# Tuning a nanobody against phosphocarrier protein HPr

The target is phosphocarrier protein HPr from Desulfovibrionales: MNTTDAITKQVYIRNELGLHARPAAQIAQEAAKFSAHIKLKVGDMEADAKSVLDILSLAAARGKSITLQAHGQDAEKAVGHLERFFLDGFGES

The starting nanobody, numbered sequentially rather than by an antibody scheme: QVQLVESGGGLVQAGGSLRLSCAVSGRTLNIYGFGWFRQAPGKEREFVAGIRISDGKTYVADSAKGRFTISRDNAKNSVYLQMDSLKPEDTALYYCAALRRTRKEGSDTFTLEFYWGQGTQVTVSS

Structure prediction before any mutation:
Amino acid sequence: MNTTDAITKQVYIRNELGLHARPAAQIAQEAAKFSAHIKLKVGDMEADAKSVLDILSLAAARGKSITLQAHGQDAEKAVGHLERFFLDGFGES
Amino acid sequence: QVQLVESGGGLVQAGGSLRLSCAVSGRTLNIYGFGWFRQAPGKEREFVAGIRISDGKTYVADSAKGRFTISRDNAKNSVYLQMDSLKPEDTALYYCAALRRTRKEGSDTFTLEFYWGQGTQVTVSS
């Protein structure tokens, strides 16, 4: 049983188009750089942040609040990195 | 390269059903999933449904849950979208997509690519 606490942060969709194909692919590529298990949660839905199809299924629009959760050796780095990506609006307006 | 050809679109009354087909040919190496997306006039292309090749897990957007079903017939190299209980707001150009993941040369990262068909029009009248 894993007794290590997960690292959790709230992030928001800032870009106009939300989690469409391009940012979904970019999130998955960035998340894959870390060994941590990383989840994106919206309500009772959750997505593996390393899976493009999982992320797309969230269908999160601009302004949506997402719980970013990671656990593992590099979880803090993973959450910090991905948080910056959300804050930057995935490089989109 | 991989090629995707959609068919099965048309005009249907609200409450009706349509089945879209996507014929898959060409290079399929490293394709790990397929999806259906749609784009209505003046709106952004949005995800509708997806299927993972490795285990057949399906994904459906909230707007389509309980109404649309994605499936795949590997023997026929085809991906399907069964659309039931159609509404006027489902009117859109529907695209099939293939999701390819390849390892970058000399790296532990990968390249993600989407390949798109030309689309098939679905029009739902009230």

All structures and mutation effects here are computed predictions, not measurements.

## 1. p.Phe34Val

True or false: p.Phe34Val in the binder's CDR1 boosts affinity.

Result: False; predicted affinity stays level, and the starting sequence remains the working design.

Binder Phe34 only grazes target Leu53, and valine makes no steady contact. Binder Tyr32 picks up Leu53, while binder Leu99 and Phe114 lose target Leu53 and Val52, respectively. The ring at 34 seems dispensable.

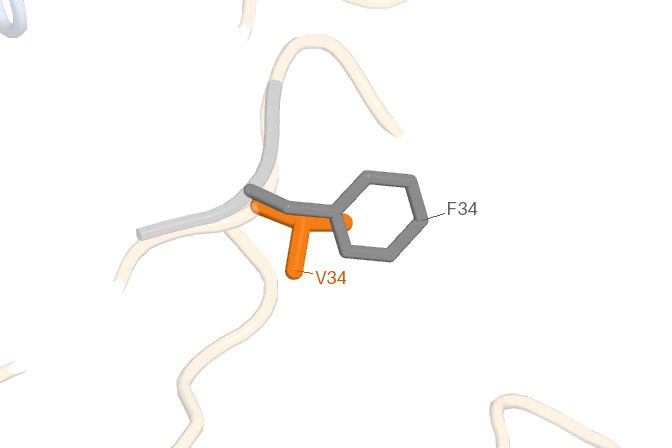
The p.Phe34Val site, with no target residue near enough to draw; close-ups show old side chains gray, new ones orange and target residues blue. Dashes in these pictures mark polar contacts in a single prediction; the discussion ignores those that don't recur across predictions.

## 2. p.Tyr32Ile + p.Ile51Val + p.Leu99Trp

Which better describes this triple variant: a stronger binder than the working design, or a weaker one?

Result: A much weaker one, by prediction, so it is dropped.

No reliable binding pose emerges. Binder Tyr32 and Ile51 only brush the target, whereas Leu99 in CDR3 rests against target Val52 and Leu53. Tryptophan may crowd that spot, but the three effects cannot be separated.

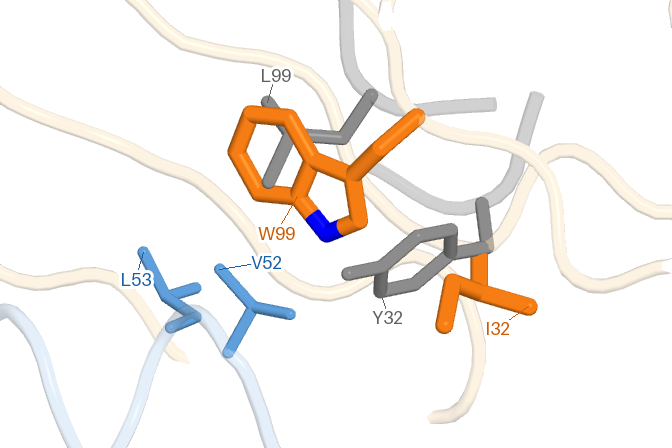
The p.Leu99Trp and p.Tyr32Ile sites with target Val52 and Leu53.

## 3. p.Leu99Gly

Is it correct that p.Leu99Gly outperforms the working design?

Result: Incorrect; it is predicted to underperform and is set aside.

Glycine has no side chain to cover target Val52 and Leu53, and the pose shifts. Binder Leu112 and Phe114 lose target Ala25 and Ala21. Binder Arg52 and Arg101 form salt bridges with target Asp54 and Asp48, but these apparently cannot replace the hydrophobic packing.

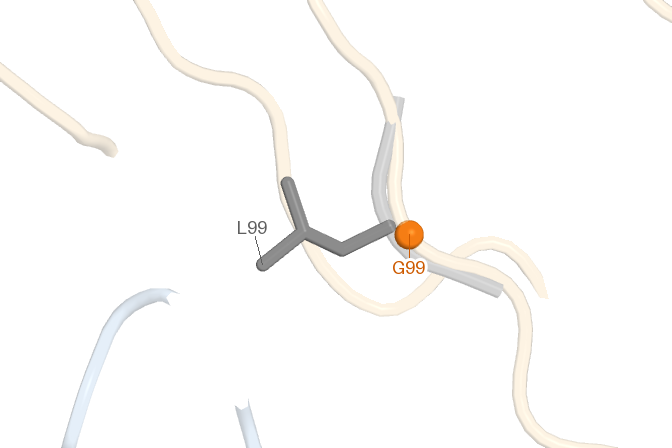
The p.Leu99Gly site, with the old binder laid onto the new pose and no target residue within drawing range.

## 4. p.Tyr59Leu + p.Phe110Asn

Should we worry that this pair might harm binding?

Result: Yes, binding is predicted to worsen, and neither mutation is kept.

In CDR2, binder Tyr59 lies against target Leu53, Asp54 and Ser57 and hydrogen-bonds to Asp54. Leucine keeps Leu53 and Ser57 but loses Asp54, which pairs with binder Arg52 instead. In CDR3, asparagine gives up Phe110's packing on target Gln29 and Ala32 and its backbone hydrogen bond to Gln29. Either loss could matter.

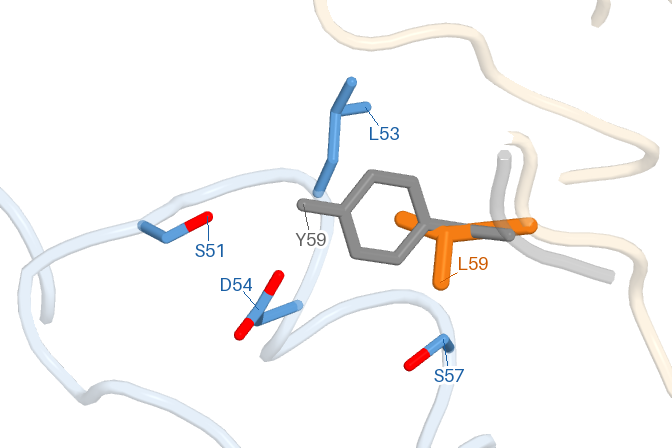
The p.Tyr59Leu site with target Ser51, Leu53, Asp54 and Ser57.

## 5. p.Tyr59Met

Tighter or looser binding after p.Tyr59Met?

Result: Far looser in the prediction, so tyrosine stays.

The complex no longer settles into a trustworthy pose. Methionine is hydrophobic but has neither a flat ring to lay over target Leu53 nor a hydroxyl to offer target Asp54, which may explain the drop.

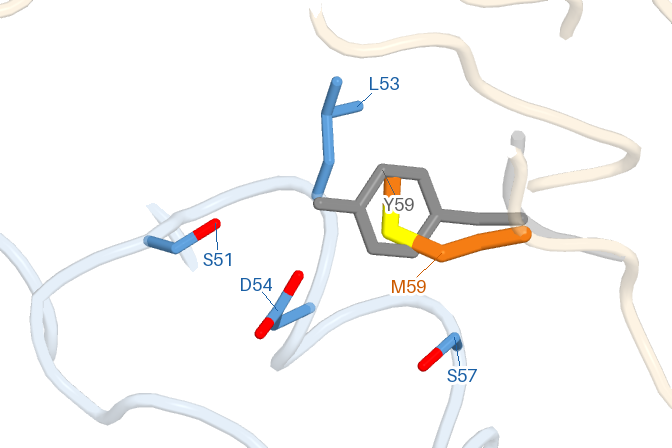
The p.Tyr59Met site with target Ser51, Leu53, Asp54 and Ser57.

## 6. p.Leu112Ala + p.Phe114Leu

Does this CDR3 variant retain, exceed or fall short of the working design's binding?

Result: It is predicted to fall far short and is discarded.

Binder Leu112 covers target Ala25 and Gln29, while binder Phe114 covers target Ala21, Val52 and Leu56. With both shortened, no dependable pose remains. Together they probably leave this largely nonpolar, helical surface underfilled.

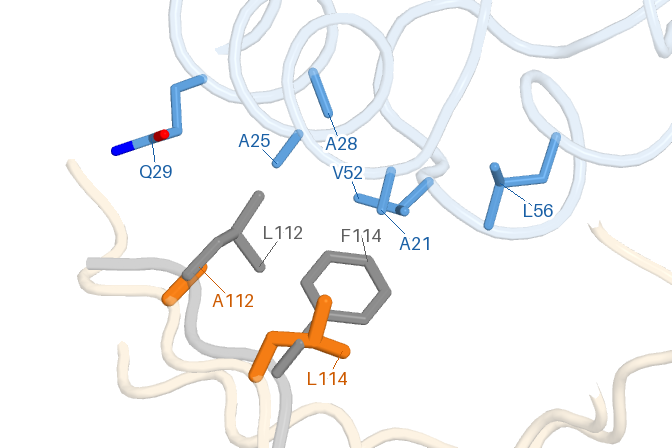
The p.Phe114Leu and p.Leu112Ala sites, laid onto the earlier pose, with target Ala21, Ala25, Gln29, Val52 and Leu56.

## 7. p.Phe110Leu

True or false: p.Phe110Leu raises affinity for the target.

Result: False; computed affinity holds steady, and the working design is unchanged.

Leucine only skims target Gln29 and Ala32, and the backbone hydrogen bond to Gln29 disappears. That this costs so little suggests binder position 110 does not need a ring.

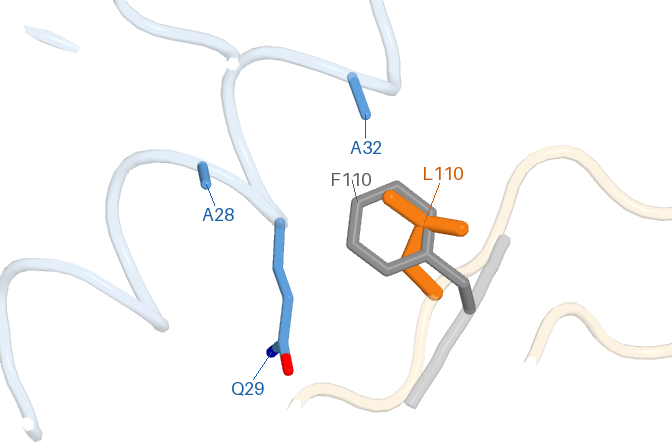
The p.Phe110Leu site with target Ala28, Gln29 and Ala32.

## 8. p.Tyr59Ile

Does p.Tyr59Ile make a stronger binder or a weaker one?

Result: A far weaker one, as modelled, and it is not kept.

Like methionine, isoleucine yields no convincing pose and cannot donate a hydrogen bond to target Asp54. Hydrophobicity alone seems insufficient at binder position 59, though the contacts do not explain why the leucine variant in candidate 4 suffers less.

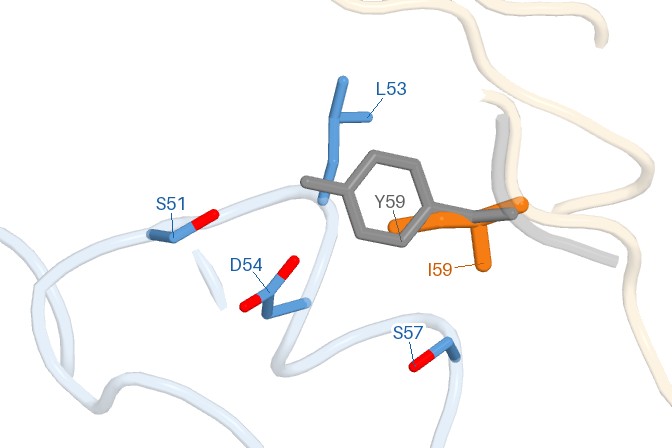
The p.Tyr59Ile site with target Ser51, Leu53, Asp54 and Ser57.

## 9. p.Arg52Met

Is it correct to say that p.Arg52Met in CDR2 beats the working design?

Result: Incorrect; predicted binding is much poorer, so arginine stays.

Binder Arg52 makes only glancing contact with target Leu53, which does not explain why the pose becomes unreliable. Its charge may complement target Asp54, its partner in candidates 3 and 4, or it may support its own loop.

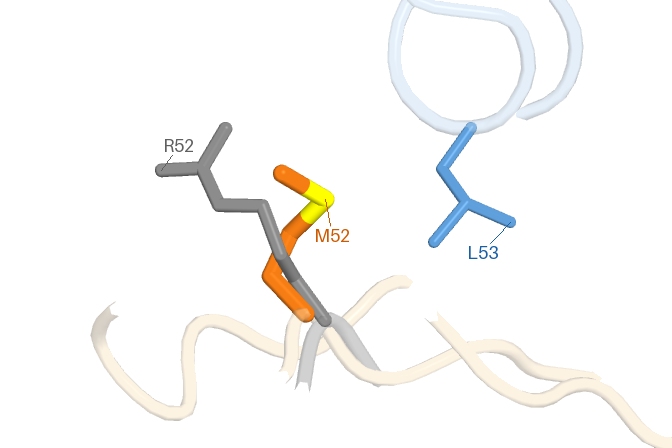
The p.Arg52Met site with target Leu53.

## 10. p.Leu112Tyr

Is there reason to fear that p.Leu112Tyr wrecks binding?

Result: No, it is predicted to enhance binding, and this becomes the working design.

Leucine sits on target Ala25 and Gln29. Tyrosine reaches target Ala28 and Val52 and hydrogen-bonds to the backbone of target Lys50. A long ring with a polar tip seems to suit a nonpolar patch that ends at exposed backbone. Binder Tyr32 also takes over target Leu53 from binder Leu99, and binder Trp116 meets target Ala21.

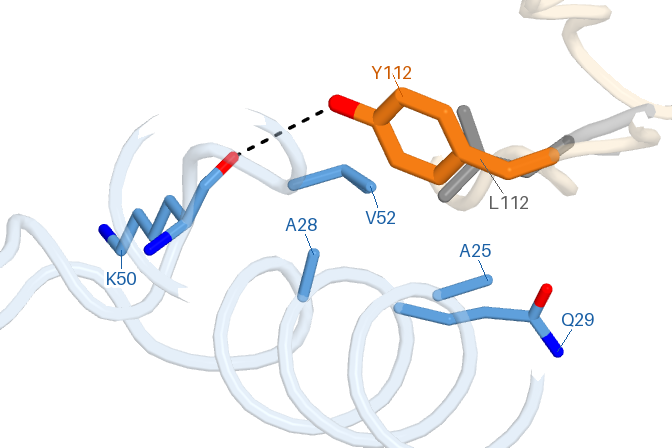
The p.Leu112Tyr site with target Ala25, Ala28, Gln29, Lys50 and Val52.

## 11. p.Ile51Val + p.Tyr112Arg

Do these two mutations tighten or loosen binding?

Result: They are predicted to loosen it sharply, and both are dropped.

No credible pose is found. Binder Ile51 hardly reaches target Leu53, while arginine at 112 puts a charge where a ring meets target Ala28 and Val52. Arginine is the likelier culprit, although p.Ile51Val is never tested alone.

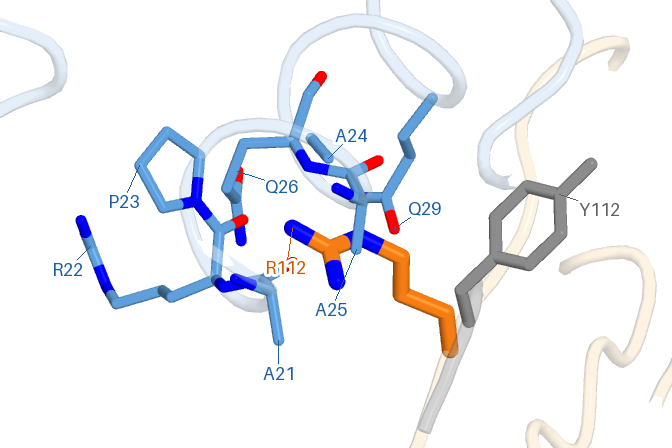
The p.Tyr112Arg site, laid onto the earlier pose, with target Ala21, Arg22, Ala25 and Gln29 among the residues drawn.

## 12. p.Leu29Ile

Does p.Leu29Ile retain, exceed or fall short of the working design's binding?

Result: It retains it, by prediction, and is not adopted here.

Neither side chain at this CDR1 position contacts the target consistently, so a swap between isomers plausibly goes unnoticed.

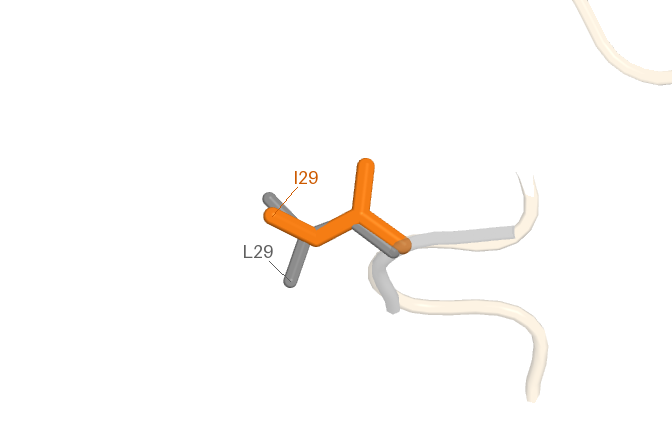
The p.Leu29Ile site, with no target residue close enough to show.

## 13. p.Glu113Asp

True or false: p.Glu113Asp improves affinity.

Result: False; predicted affinity is about the same, so glutamate stays.

This CDR3 mutation preserves the charge, and neither residue engages the target. Binder Trp116 loses target Ala21 at little apparent cost.

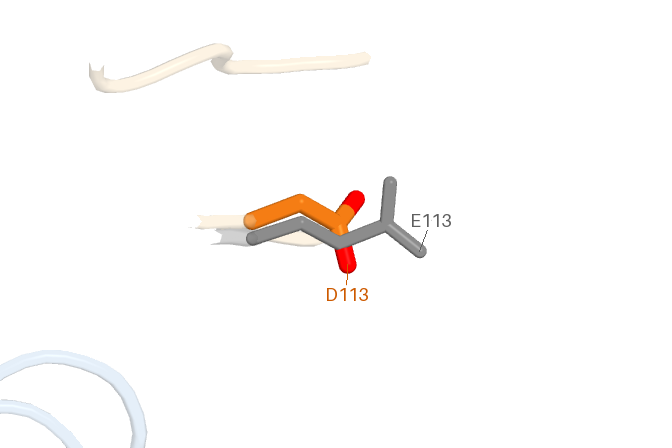
The p.Glu113Asp site, with no target residue within drawing range.

## 14. p.Leu29Ile + p.Phe110Ile

Is this double variant a stronger binder than the working design, or a weaker one?

Result: A stronger one, as computed, and both mutations carry forward.

In the working design, binder Phe110 only brushes target Gln29 and Ala32. Isoleucine settles against Ala32, while binder Thr109 loses target Lys33. Since p.Leu29Ile is neutral alone and still makes no contact, the gain probably comes from a compact, branched side chain fitting the helix at Ala32.

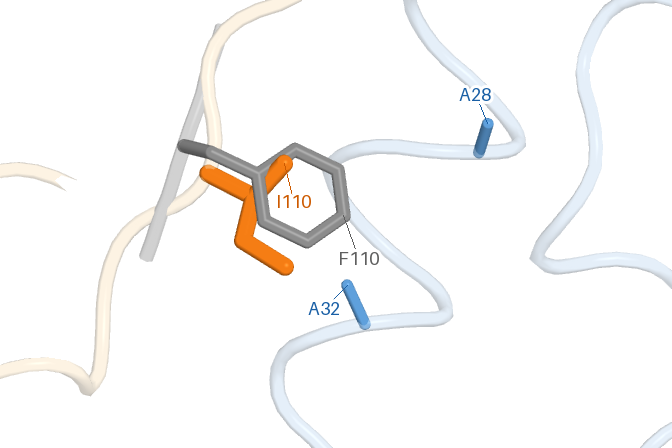
The p.Phe110Ile site with target Ala28 and Ala32.

## 15. p.Lys57His + p.Ile110Thr + p.Phe114Trp

Is it correct that this combination outperforms the working design?

Result: Incorrect; predicted performance is on par, and none of it is kept.

Histidine in CDR2 loses binder Lys57's faint contact with target Asp54, and threonine loosens the packing on target Ala32. Tryptophan keeps target Ala21, Val52 and Leu56 and adds a hydrogen bond to Ala21's backbone. Gains and losses may cancel, but a larger ring appears to fit at binder position 114.

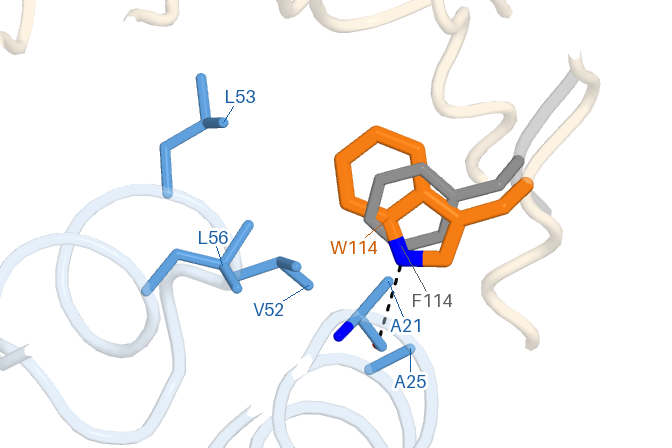
The p.Phe114Trp site with target Ala21, Ala25, Val52, Leu53 and Leu56.

## 16. p.Ile51Leu + p.Phe114Ser

Should we be concerned about binding with this pair?

Result: Yes, it is predicted to worsen greatly, so the working design stands.

The binder finds no dependable pose. Small, polar serine cannot cover target Ala21, Val52 and Leu56 as phenylalanine does. That is a plausible cause, though changing binder Ile51, at the edge of target Leu53, may contribute.

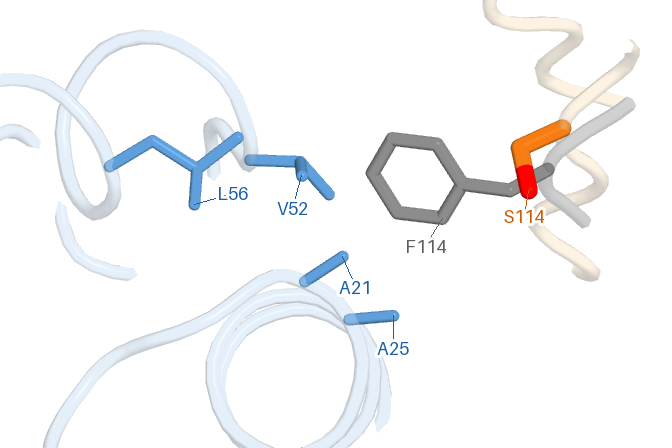
The p.Phe114Ser site with target Ala21, Ala25, Val52 and Leu56.

## 17. p.Tyr32Lys + p.Asp108Gly + p.Thr109Asp

Tighter or looser binding after these three mutations?

Result: Tighter, in the prediction, and all three join the working design.

Lysine gives up binder Tyr32's hydrogen bond to target Ser51 and its packing on target Leu53. Binder Phe47 gains Leu53, while binder Phe114 loses target Leu56. In CDR3, Gly108 makes no steady contact and Asp109 just reaches target Lys33. Charge attraction or loop flexibility might help, but the contacts do not clearly explain the gain, and no mutation can be singled out.

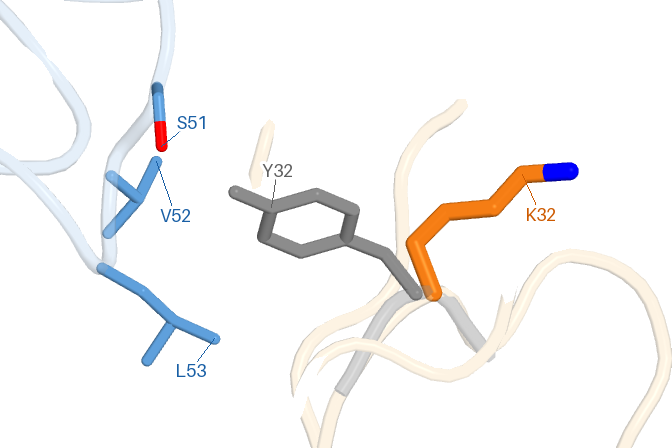
The p.Tyr32Lys site with target Ser51, Val52 and Leu53.

## 18. p.Lys57Ala + p.Gly106Phe + p.Tyr112Gln

Does this variant match, exceed or fall short of the working design?

Result: Its predicted binding falls well short, and it is discarded.

No reliable pose survives. Binder Tyr112 now spans target Ala25, Ala28, Gln29 and Val52, with hydrogen bonds to Gln29 and the Lys50 backbone. Glutamine lacks that broad ring. Binder Lys57 and Gly106 contribute little direct contact, though their mutations may share the blame.

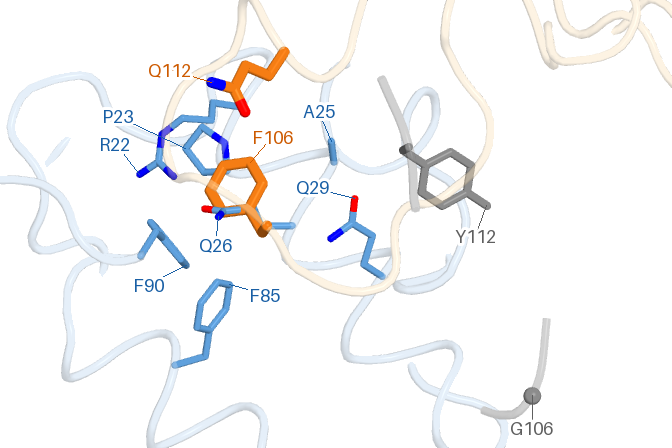
The p.Tyr112Gln and p.Gly106Phe sites, laid onto the earlier pose, with target Arg22, Ala25, Gln29, Phe85 and Phe90 among those drawn.

## 19. p.Gly50Tyr + p.Tyr59Leu + p.Phe114Arg

True or false: this trio boosts affinity.

Result: False; predicted affinity drops steeply, and the working design stays.

The pose is again uncertain, and each mutation is suspect. Tyrosine at 50 in CDR2 adds bulk beside target Leu53, leucine at 59 cannot hydrogen-bond to target Asp54, and arginine at 114 brings charge to target Ala21 and Val52.

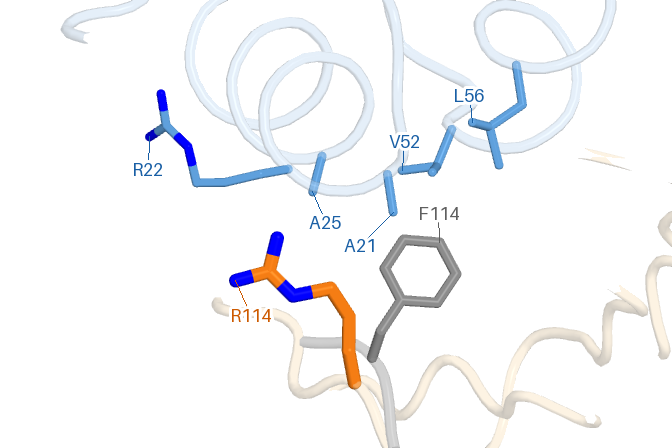
The p.Phe114Arg site, laid onto the earlier pose, with target Ala21, Arg22, Ala25, Val52 and Leu56.

## What HPr wants from a binder

Candidate 17 is the best design overall, with a confidently modelled interface and far better predicted binding than the start. It carries p.Leu29Ile + p.Tyr32Lys + p.Asp108Gly + p.Thr109Asp + p.Phe110Ile + p.Leu112Tyr.

Its sequence: QVQLVESGGGLVQAGGSLRLSCAVSGRTINIKGFGWFRQAPGKEREFVAGIRISDGKTYVADSAKGRFTISRDNAKNSVYLQMDSLKPEDTALYYCAALRRTRKEGSGDITYEFYWGQGTQVTVSS

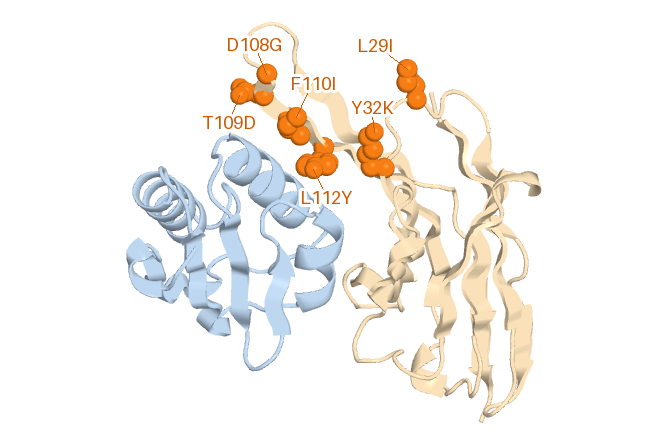
The final complex, with the target pale blue, the binder pale orange and side chains that differ from the start as orange spheres.

The predictions favor covering HPr's nonpolar helical face with rings and anchoring them with hydrogen bonds. On the binder, that means tyrosine at 59, against target Leu53, Asp54 and Ser57, and tyrosine at 112, stretching across target Ala25, Ala28, Gln29 and Val52 to the Lys50 backbone.

They also favor an aromatic at binder position 114 over target Ala21 and Val52, leucine at 99 against target Val52, and isoleucine at 110 against target Ala32. The binder's framework completes the surface: Phe37, Phe47 and Trp116 together cover target Ala21, Leu53, Leu56 and Ser57, and Glu44 meets target Leu17.

The predictions argue against aliphatic replacements for binder Tyr59, glycine at 99, and methionine in place of Arg52, despite how little that arginine touches. Variants with small or charged residues at 112 or 114, or any change at 51, also fare badly, though always alongside other mutations.